Mutational analysis of a minibinder against a Halobacteriales polyketide cyclase-like protein

The target is a Halobacteriales protein of the polyketide cyclase/dehydrase and lipid transport family, and the sequence used may be a single domain of it.

Target sequence: MDAVELSTVVDVPREEAFEFLLDFTNHERYSEYVSDVTRRGDGSVGTRFDITLQWWKLSYTLTPAVTGLDRPNRIDWRIPKDVHARGYWGLEPADERPDAADAAADGGRSTGEDGPATRIRLRIEFDRQRSRLGRLRLPPMVSTDWVLRRIKPLAAREAQQVFERAVADLEGERRPVDLEFHVRPSTI

The starting binder is a 63-residue design with four helices: MSEEEKIDAFAYQAFVFAARQNDSPEISNMSDDEVRELFEEMKKEFGEEDLLRFEFFFVIFSL

A model of the two together, with the target as the first chain:
Amino acid sequence: MDAVELSTVVDVPREEAFEFLLDFTNHERYSEYVSDVTRRGDGSVGTRFDITLQWWKLSYTLTPAVTGLDRPNRIDWRIPKDVHARGYWGLEPADERPDAADAAADGGRSTGEDGPATRIRLRIEFDRQRSRLGRLRLPPMVSTDWVLRRIKPLAAREAQQVFERAVADLEGERRPVDLEFHVRPSTI
Amino acid sequence: MSEEEKIDAFAYQAFVFAARQNDSPEISNMSDDEVRELFEEMKKEFGEEDLLRFEFFFVIFSL
Repeated sequence: MDAVELSTVVDVPREEAFEFLLDFTNHERYSEYVSDVTRRGDGSVGTRFDITLQWWKLSYTLTPAVTGLDRPNRIDWRIPKDVHARGYWGLEPADERPDAADAAADGGRSTGEDGPATRIRLRIEFDRQRSRLGRLRLPPMVSTDWVLRRIKPLAAREAQQVFERAVADLEGERRPVDLEFHVRPSTI
Repeated sequence: MSEEEKIDAFAYQAFVFAARQNDSPEISNMSDDEVRELFEEMKKEFGEEDLLRFEFFFVIFSL
């Protein structure tokens, strides 16, 4: 099973970040390829989201399902169709806000920010044996290593862009985001 | 095979996979020849950076 795990700190309380992340429809704008996100359910365990990916003439719908909740710390989910991925959003207190270097935000620490900052963590695990994407037939002269070298730099840029947009929505203004990578996909 | 040939061959396989998973039966049921023609049409519409982002988007679920 391959996994990716990354995190960053956001300047909002866990409860606010949790409710934002639980409603996957909030993430529709974060990728140019997402054309629609529709919720089916009330936000409890068993809630599903239809995430429609659209690029040019191609369309594909992922259907993640919420499989567990530990409010306000953790949202477990899985994608059973085709991809067979699972993962979680994890939230934990962070004692230092991402704008702490901007102490000129006035000695006052922007006063209205009474709760601790939150480290949001995303972990995604892939079942390569059951995933139809894991069965992609590589051309004879194209190795897995070649594919990973081609894709990895873009993966980092896309993750950065997605998290910058999410952080901007949570915090209400755009800033650079410091992503921490904890687990990278294994190379084969 | 040249680097450009590897890029094209991989992009094609990623495109075939995406087409077979398409929500529209019109596309997912295309013959191999029809999918090849559609891929060639796509390459006329987009530059290499857009193709790379497409490949990334569909490949990340296989890792």

The site takes in the target's strands and turn from T52 to L62, a helix and loop from R132 to V142, and the helical stretch from T144 to Q161. All structures and outcomes described here are computed, and none has been checked by experiment. Each variant is made from, and compared with, the best design so far, called the incumbent. Mutations are always in the binder.

(1) N22S alters a loop residue that hydrogen-bonds to the backbone of target S59, and M42D a helix 3 residue lying against target W55 and W56. Predicted affinity turns out lower, and the starting design stays. S22 only grazes the strand, D42 reaches W56 alone, and binder E41 loses its salt bridge to target K57. Placing a carboxylate beside two tryptophans may be costly, although the mutations are not separated here.

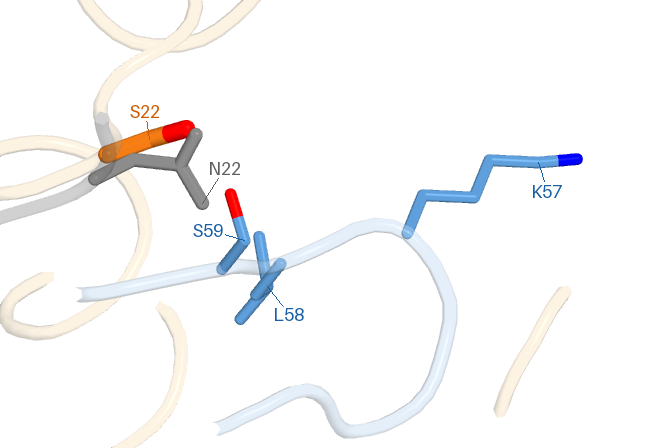
N22S beside target K57, L58 and S59, with the old side chain gray, the new one orange and target residues blue. In every panel, a dashed line is a polar contact in that particular model; the text follows the consensus of the predictions, so the two can differ.

(2) V59M lengthens a helix 4 residue that scarcely reaches target L136 and V147. This variant is expected to come out ahead, and it becomes the incumbent. M59 rests against target L133 and I151, which suggests that the longer, flexible side chain fills hydrophobic space that valine leaves open.

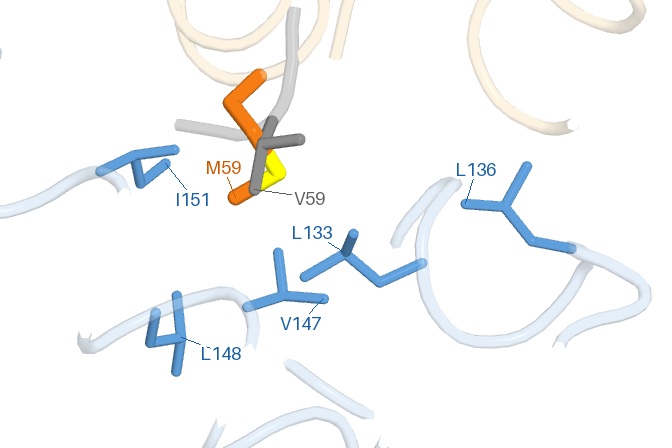
V59M among target L133, L136, V147, L148 and I151.

(3) E3R, F15H and A19I all fall in helix 1. E3 hydrogen-bonds to target W146, F15 lies against target W56 and L58, and A19 just brushes L58. Together they weaken predicted affinity greatly and are discarded. I19 gains contact with L58, but H15 makes no lasting contact, and R3 gives up the hydrogen bond and approaches target R150. Charge repulsion and lost hydrophobic contact could both contribute.

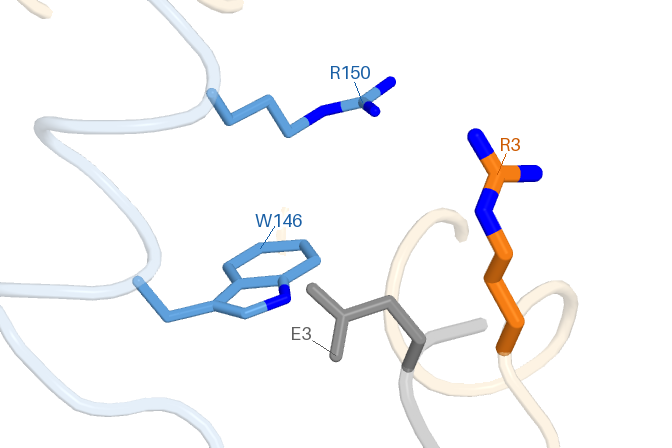
E3R near target W146 and R150.

(4) A9L, F15Y and F46V replace residues touching, respectively, target P139, target W56 and L58, and target W55 and W56. The variant is modelled as a far looser binder, so the incumbent stands. L9 still meets P139, Y15 adds W55 to its partners, and V46 keeps only W56. These modest contact changes do not explain so large a drop.

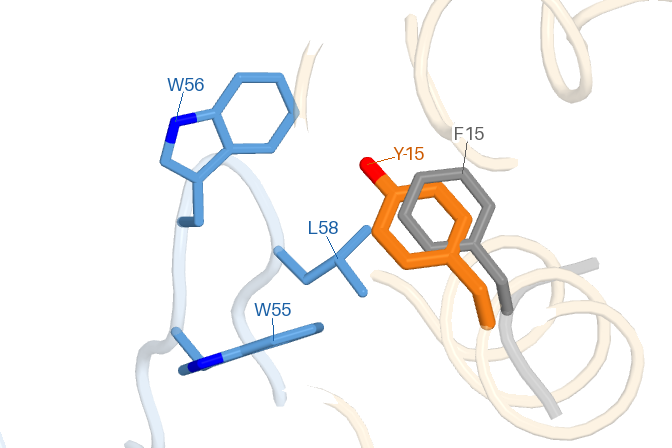
F15Y with target W55, W56 and L58.

(5) A19Y puts a large ring in place of the helix 1 alanine that is marginally in contact with target L58. The substitution sharply reduces predicted affinity and is rejected. Y19 does lie against L58, but contacts shift elsewhere on the helix, with binder F10 losing target L136. Since A19I also belongs to a much poorer variant, this position probably has little room for bulk.

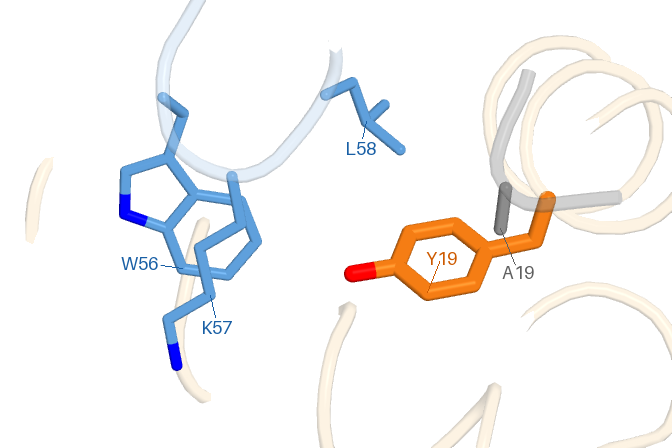
A19Y next to target W56, K57 and L58.

(6) N22S returns, now with E55I in helix 4. In the incumbent, N22 touches target L58 and bonds to the S59 backbone, while E55 forms a salt bridge with target R150. Computed affinity turns out about the same, and neither mutation is kept. S22 makes only glancing contact, and I55 has no consistent partner. Both polar interactions thus seem dispensable, which points tentatively to M42D as the liability in variant 1.

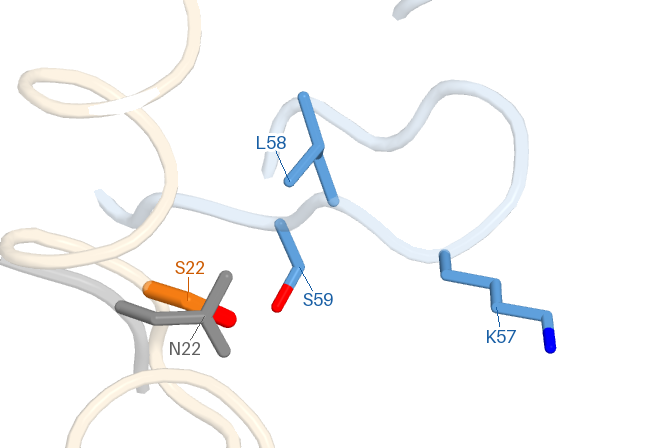
N22S alongside target K57, L58 and S59.

(7) N22D alters the same loop residue, with its contacts to target L58 and S59, and F46P removes the helix 3 ring lying on target W55 and W56. The pair is expected to finish level with the incumbent, which is retained. D22 preserves the asparagine's contacts, as suits its similar shape, whereas P46 leaves the interface. An aromatic residue appears unnecessary at position 46.

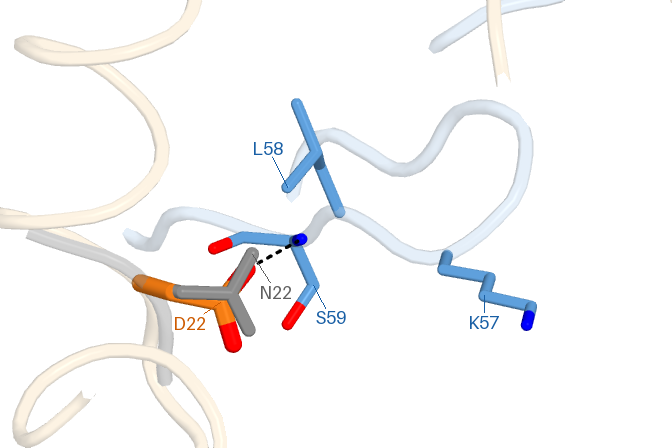
N22D beside target K57, L58 and S59.

(8) K6A, F10Y and R53L come together. In helix 1, K6 touches target M141, V142 and W146, and F10 sits among target L136, L138, W146 and V147; in helix 4, R53 pairs with target E32. The combination weakens predicted affinity and is dropped. A6 retains only W146, Y10 loses it, and L53 trades the salt bridge for contact with target L154. Thinner coverage of the hydrophobic patch and the missing charge pair are both plausible causes.

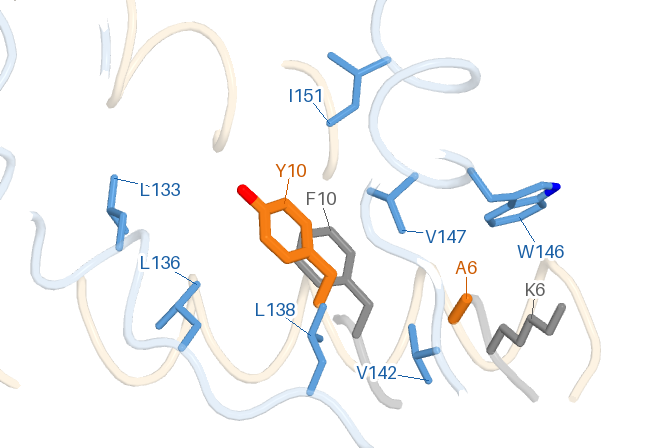
F10Y and K6A with target L133, L136, L138, V142, W146, V147 and I151.

(9) I27E changes a helix 2 residue lying along target K57, and L52A shortens a helix 4 residue lying along target R150. The modelled binder is likely looser than the incumbent, which remains. E27 hardly engages K57 despite its opposite charge, and A52 touches target L154 instead of R150. The original side chains may be useful because they cover the aliphatic stems of these basic residues.

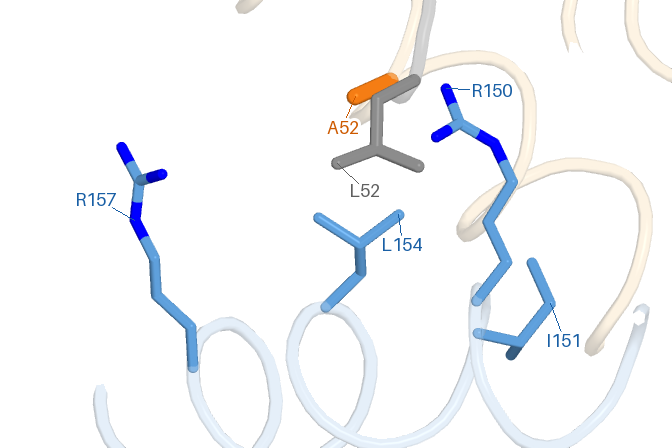
L52A near target R150, I151, L154 and R157.

(10) Q13E adds a charge to a helix 1 residue that touches target R137 and L138. The substitution is essentially neutral for predicted affinity and is not adopted. E13 keeps the same partners without forming a salt bridge to R137, so the charge apparently offers little here.

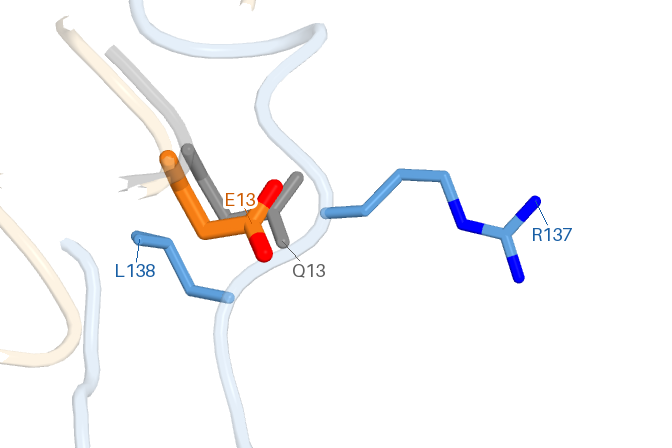
Q13E against target R137 and L138.

(11) D23A removes a loop aspartate that hydrogen-bonds to target S59 and T61 and touches target Y60, while R53I replaces the partner of target E32. Predicted affinity turns out lower, leaving the incumbent in place. A23 loses the hydrogen bonds, even the one between backbones, and I53 merely skims target W55. The aspartate may hold the loop against the strand, but its effect is confounded with the loss of R53.

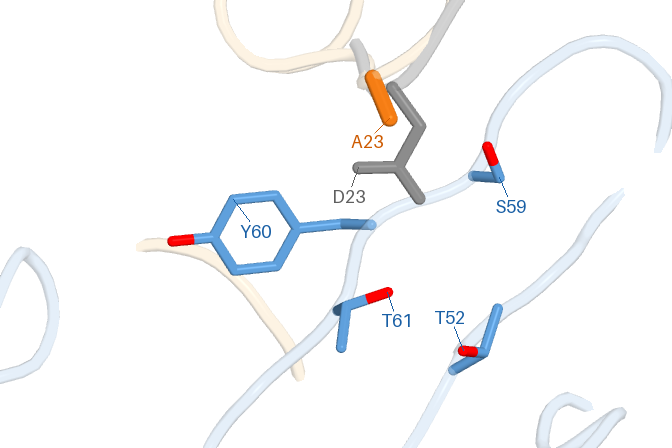
D23A beside target T52, S59, Y60 and T61.

(12) Q21L changes the end of helix 1, where glutamine meets target Y60, and F46K again replaces the ring on target W55 and W56. The variant is expected to outperform the incumbent, and both mutations are carried forward. L21 keeps Y60 and adds target D82, K46 retains both tryptophans, and binder D50 now reaches W55. Leucine may suit the tyrosine ring better, and lysine can lay its chain and charge over indole rings, but neither is tested alone.

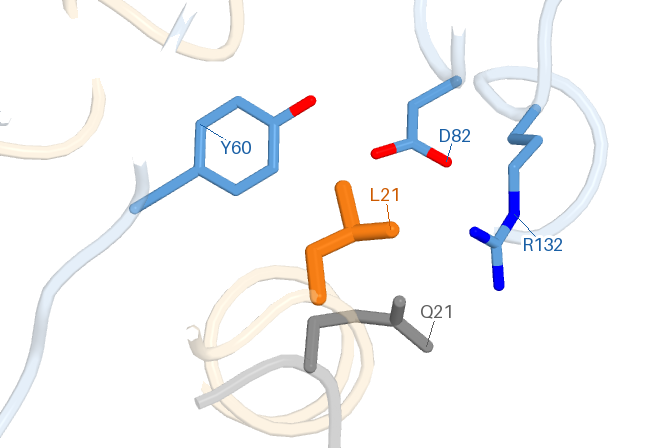
Q21L with target Y60, D82 and R132.

(13) E3V removes the hydrogen-bond partner of target W146, and F54R replaces a helix 4 ring surrounded by target Y33, L53, W55 and L58. The pair weakens predicted affinity and is set aside. V3 touches W146 without bonding to it, and R54 keeps the aromatic partners but loses both leucines. A charged group probably fits this hydrophobic cluster poorly, though the lost bond may also count.

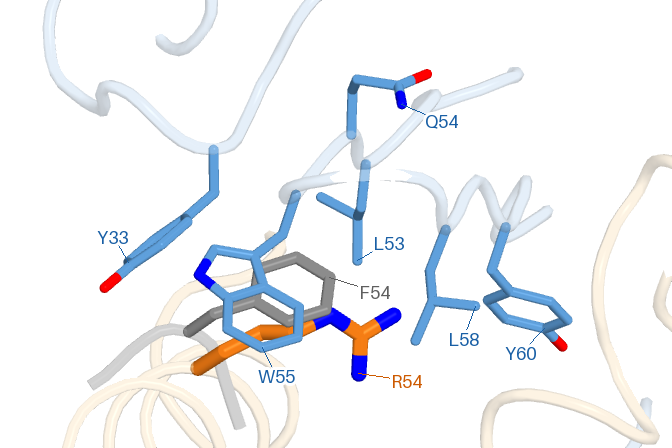
F54R among target Y33, L53, Q54, W55, L58 and Y60.

(14) F61P replaces a phenylalanine near the end of helix 4 that contacts target I124. The modelled binder is likely on par with the incumbent, so the mutation is not retained. P61 meets target V83 and F126 instead. Proline is perhaps tolerated because little helix remains beyond it to disrupt.

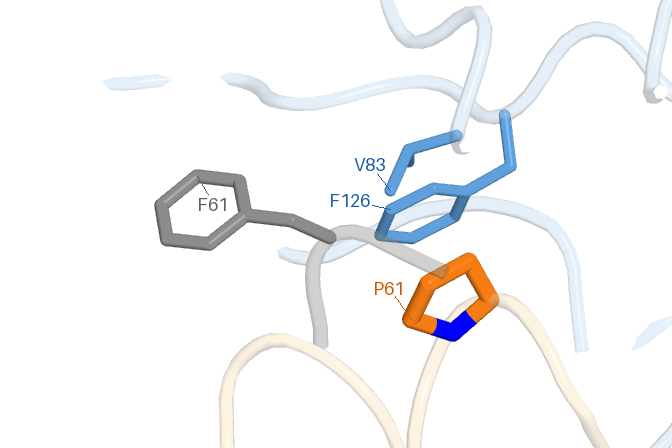
F61P near target V83 and F126, with the old binder superposed on the new pose.

(15) L51F, F56A and F61P alter helix 4 residues that touch target W55, A155 and I124, respectively. The substitutions enhance predicted affinity, and all are kept. F51 spans target W55 and L58, A56 meets target L154 and A155, and P61 rests on target F126. Binder F57 also gains target A155 and F181. Because F61P alone is neutral, the gain probably involves the larger ring at 51, a reseating of the helix allowed by the smaller residue at 56, or both.

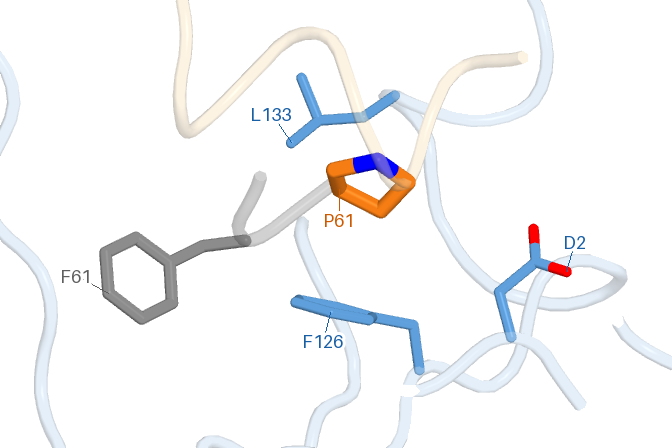
F61P with target D2, F126 and L133, with the old binder superposed on the new pose.

Variant 15 is the best design overall, carrying Q21L, F46K, L51F, F56A, V59M and F61P. Its interface is modelled with confidence, and it is predicted to bind far better than the starting design.

Final sequence: MSEEEKIDAFAYQAFVFAARLNDSPEISNMSDDEVRELFEEMKKEKGEEDFLRFEAFFMIPSL

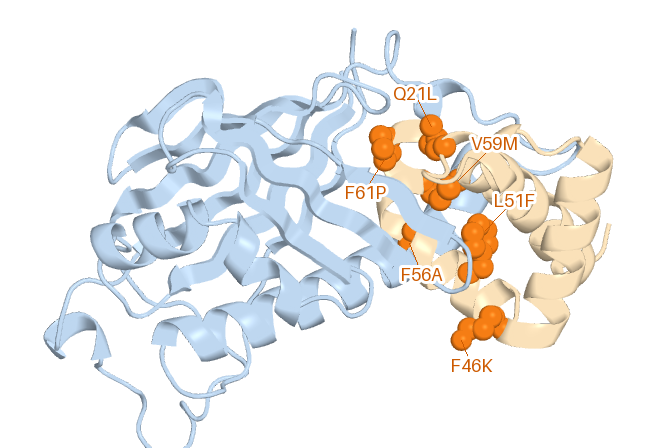
The final complex, with the target pale blue, the binder pale orange and side chains that differ from the start shown as orange spheres.

The predictions favor a mainly hydrophobic interface carried by binder helices 1 and 4. The clearest gain is a long nonpolar side chain at binder position 59, reaching target I151. On evidence from combined mutations, they also favor phenylalanine at 10 for the patch around target W146, phenylalanines at 15, 51 and 54 and methionine at 42 around target W55 to L58, leucine at 21 against target Y60, and nonpolar residues at 27 and 52. The best design has lysine at 46 and a small residue at 56, and position 61 accepts proline.

Among the binder's polar residues, E3, D23 and R53 seem worth keeping, although none is mutated alone, while positions 13, 22 and 55 appear more forgiving. The predictions argue most directly against bulk at position 19, and more tentatively against positive charge at 3, near target R150, or charged replacements at 42 and 54.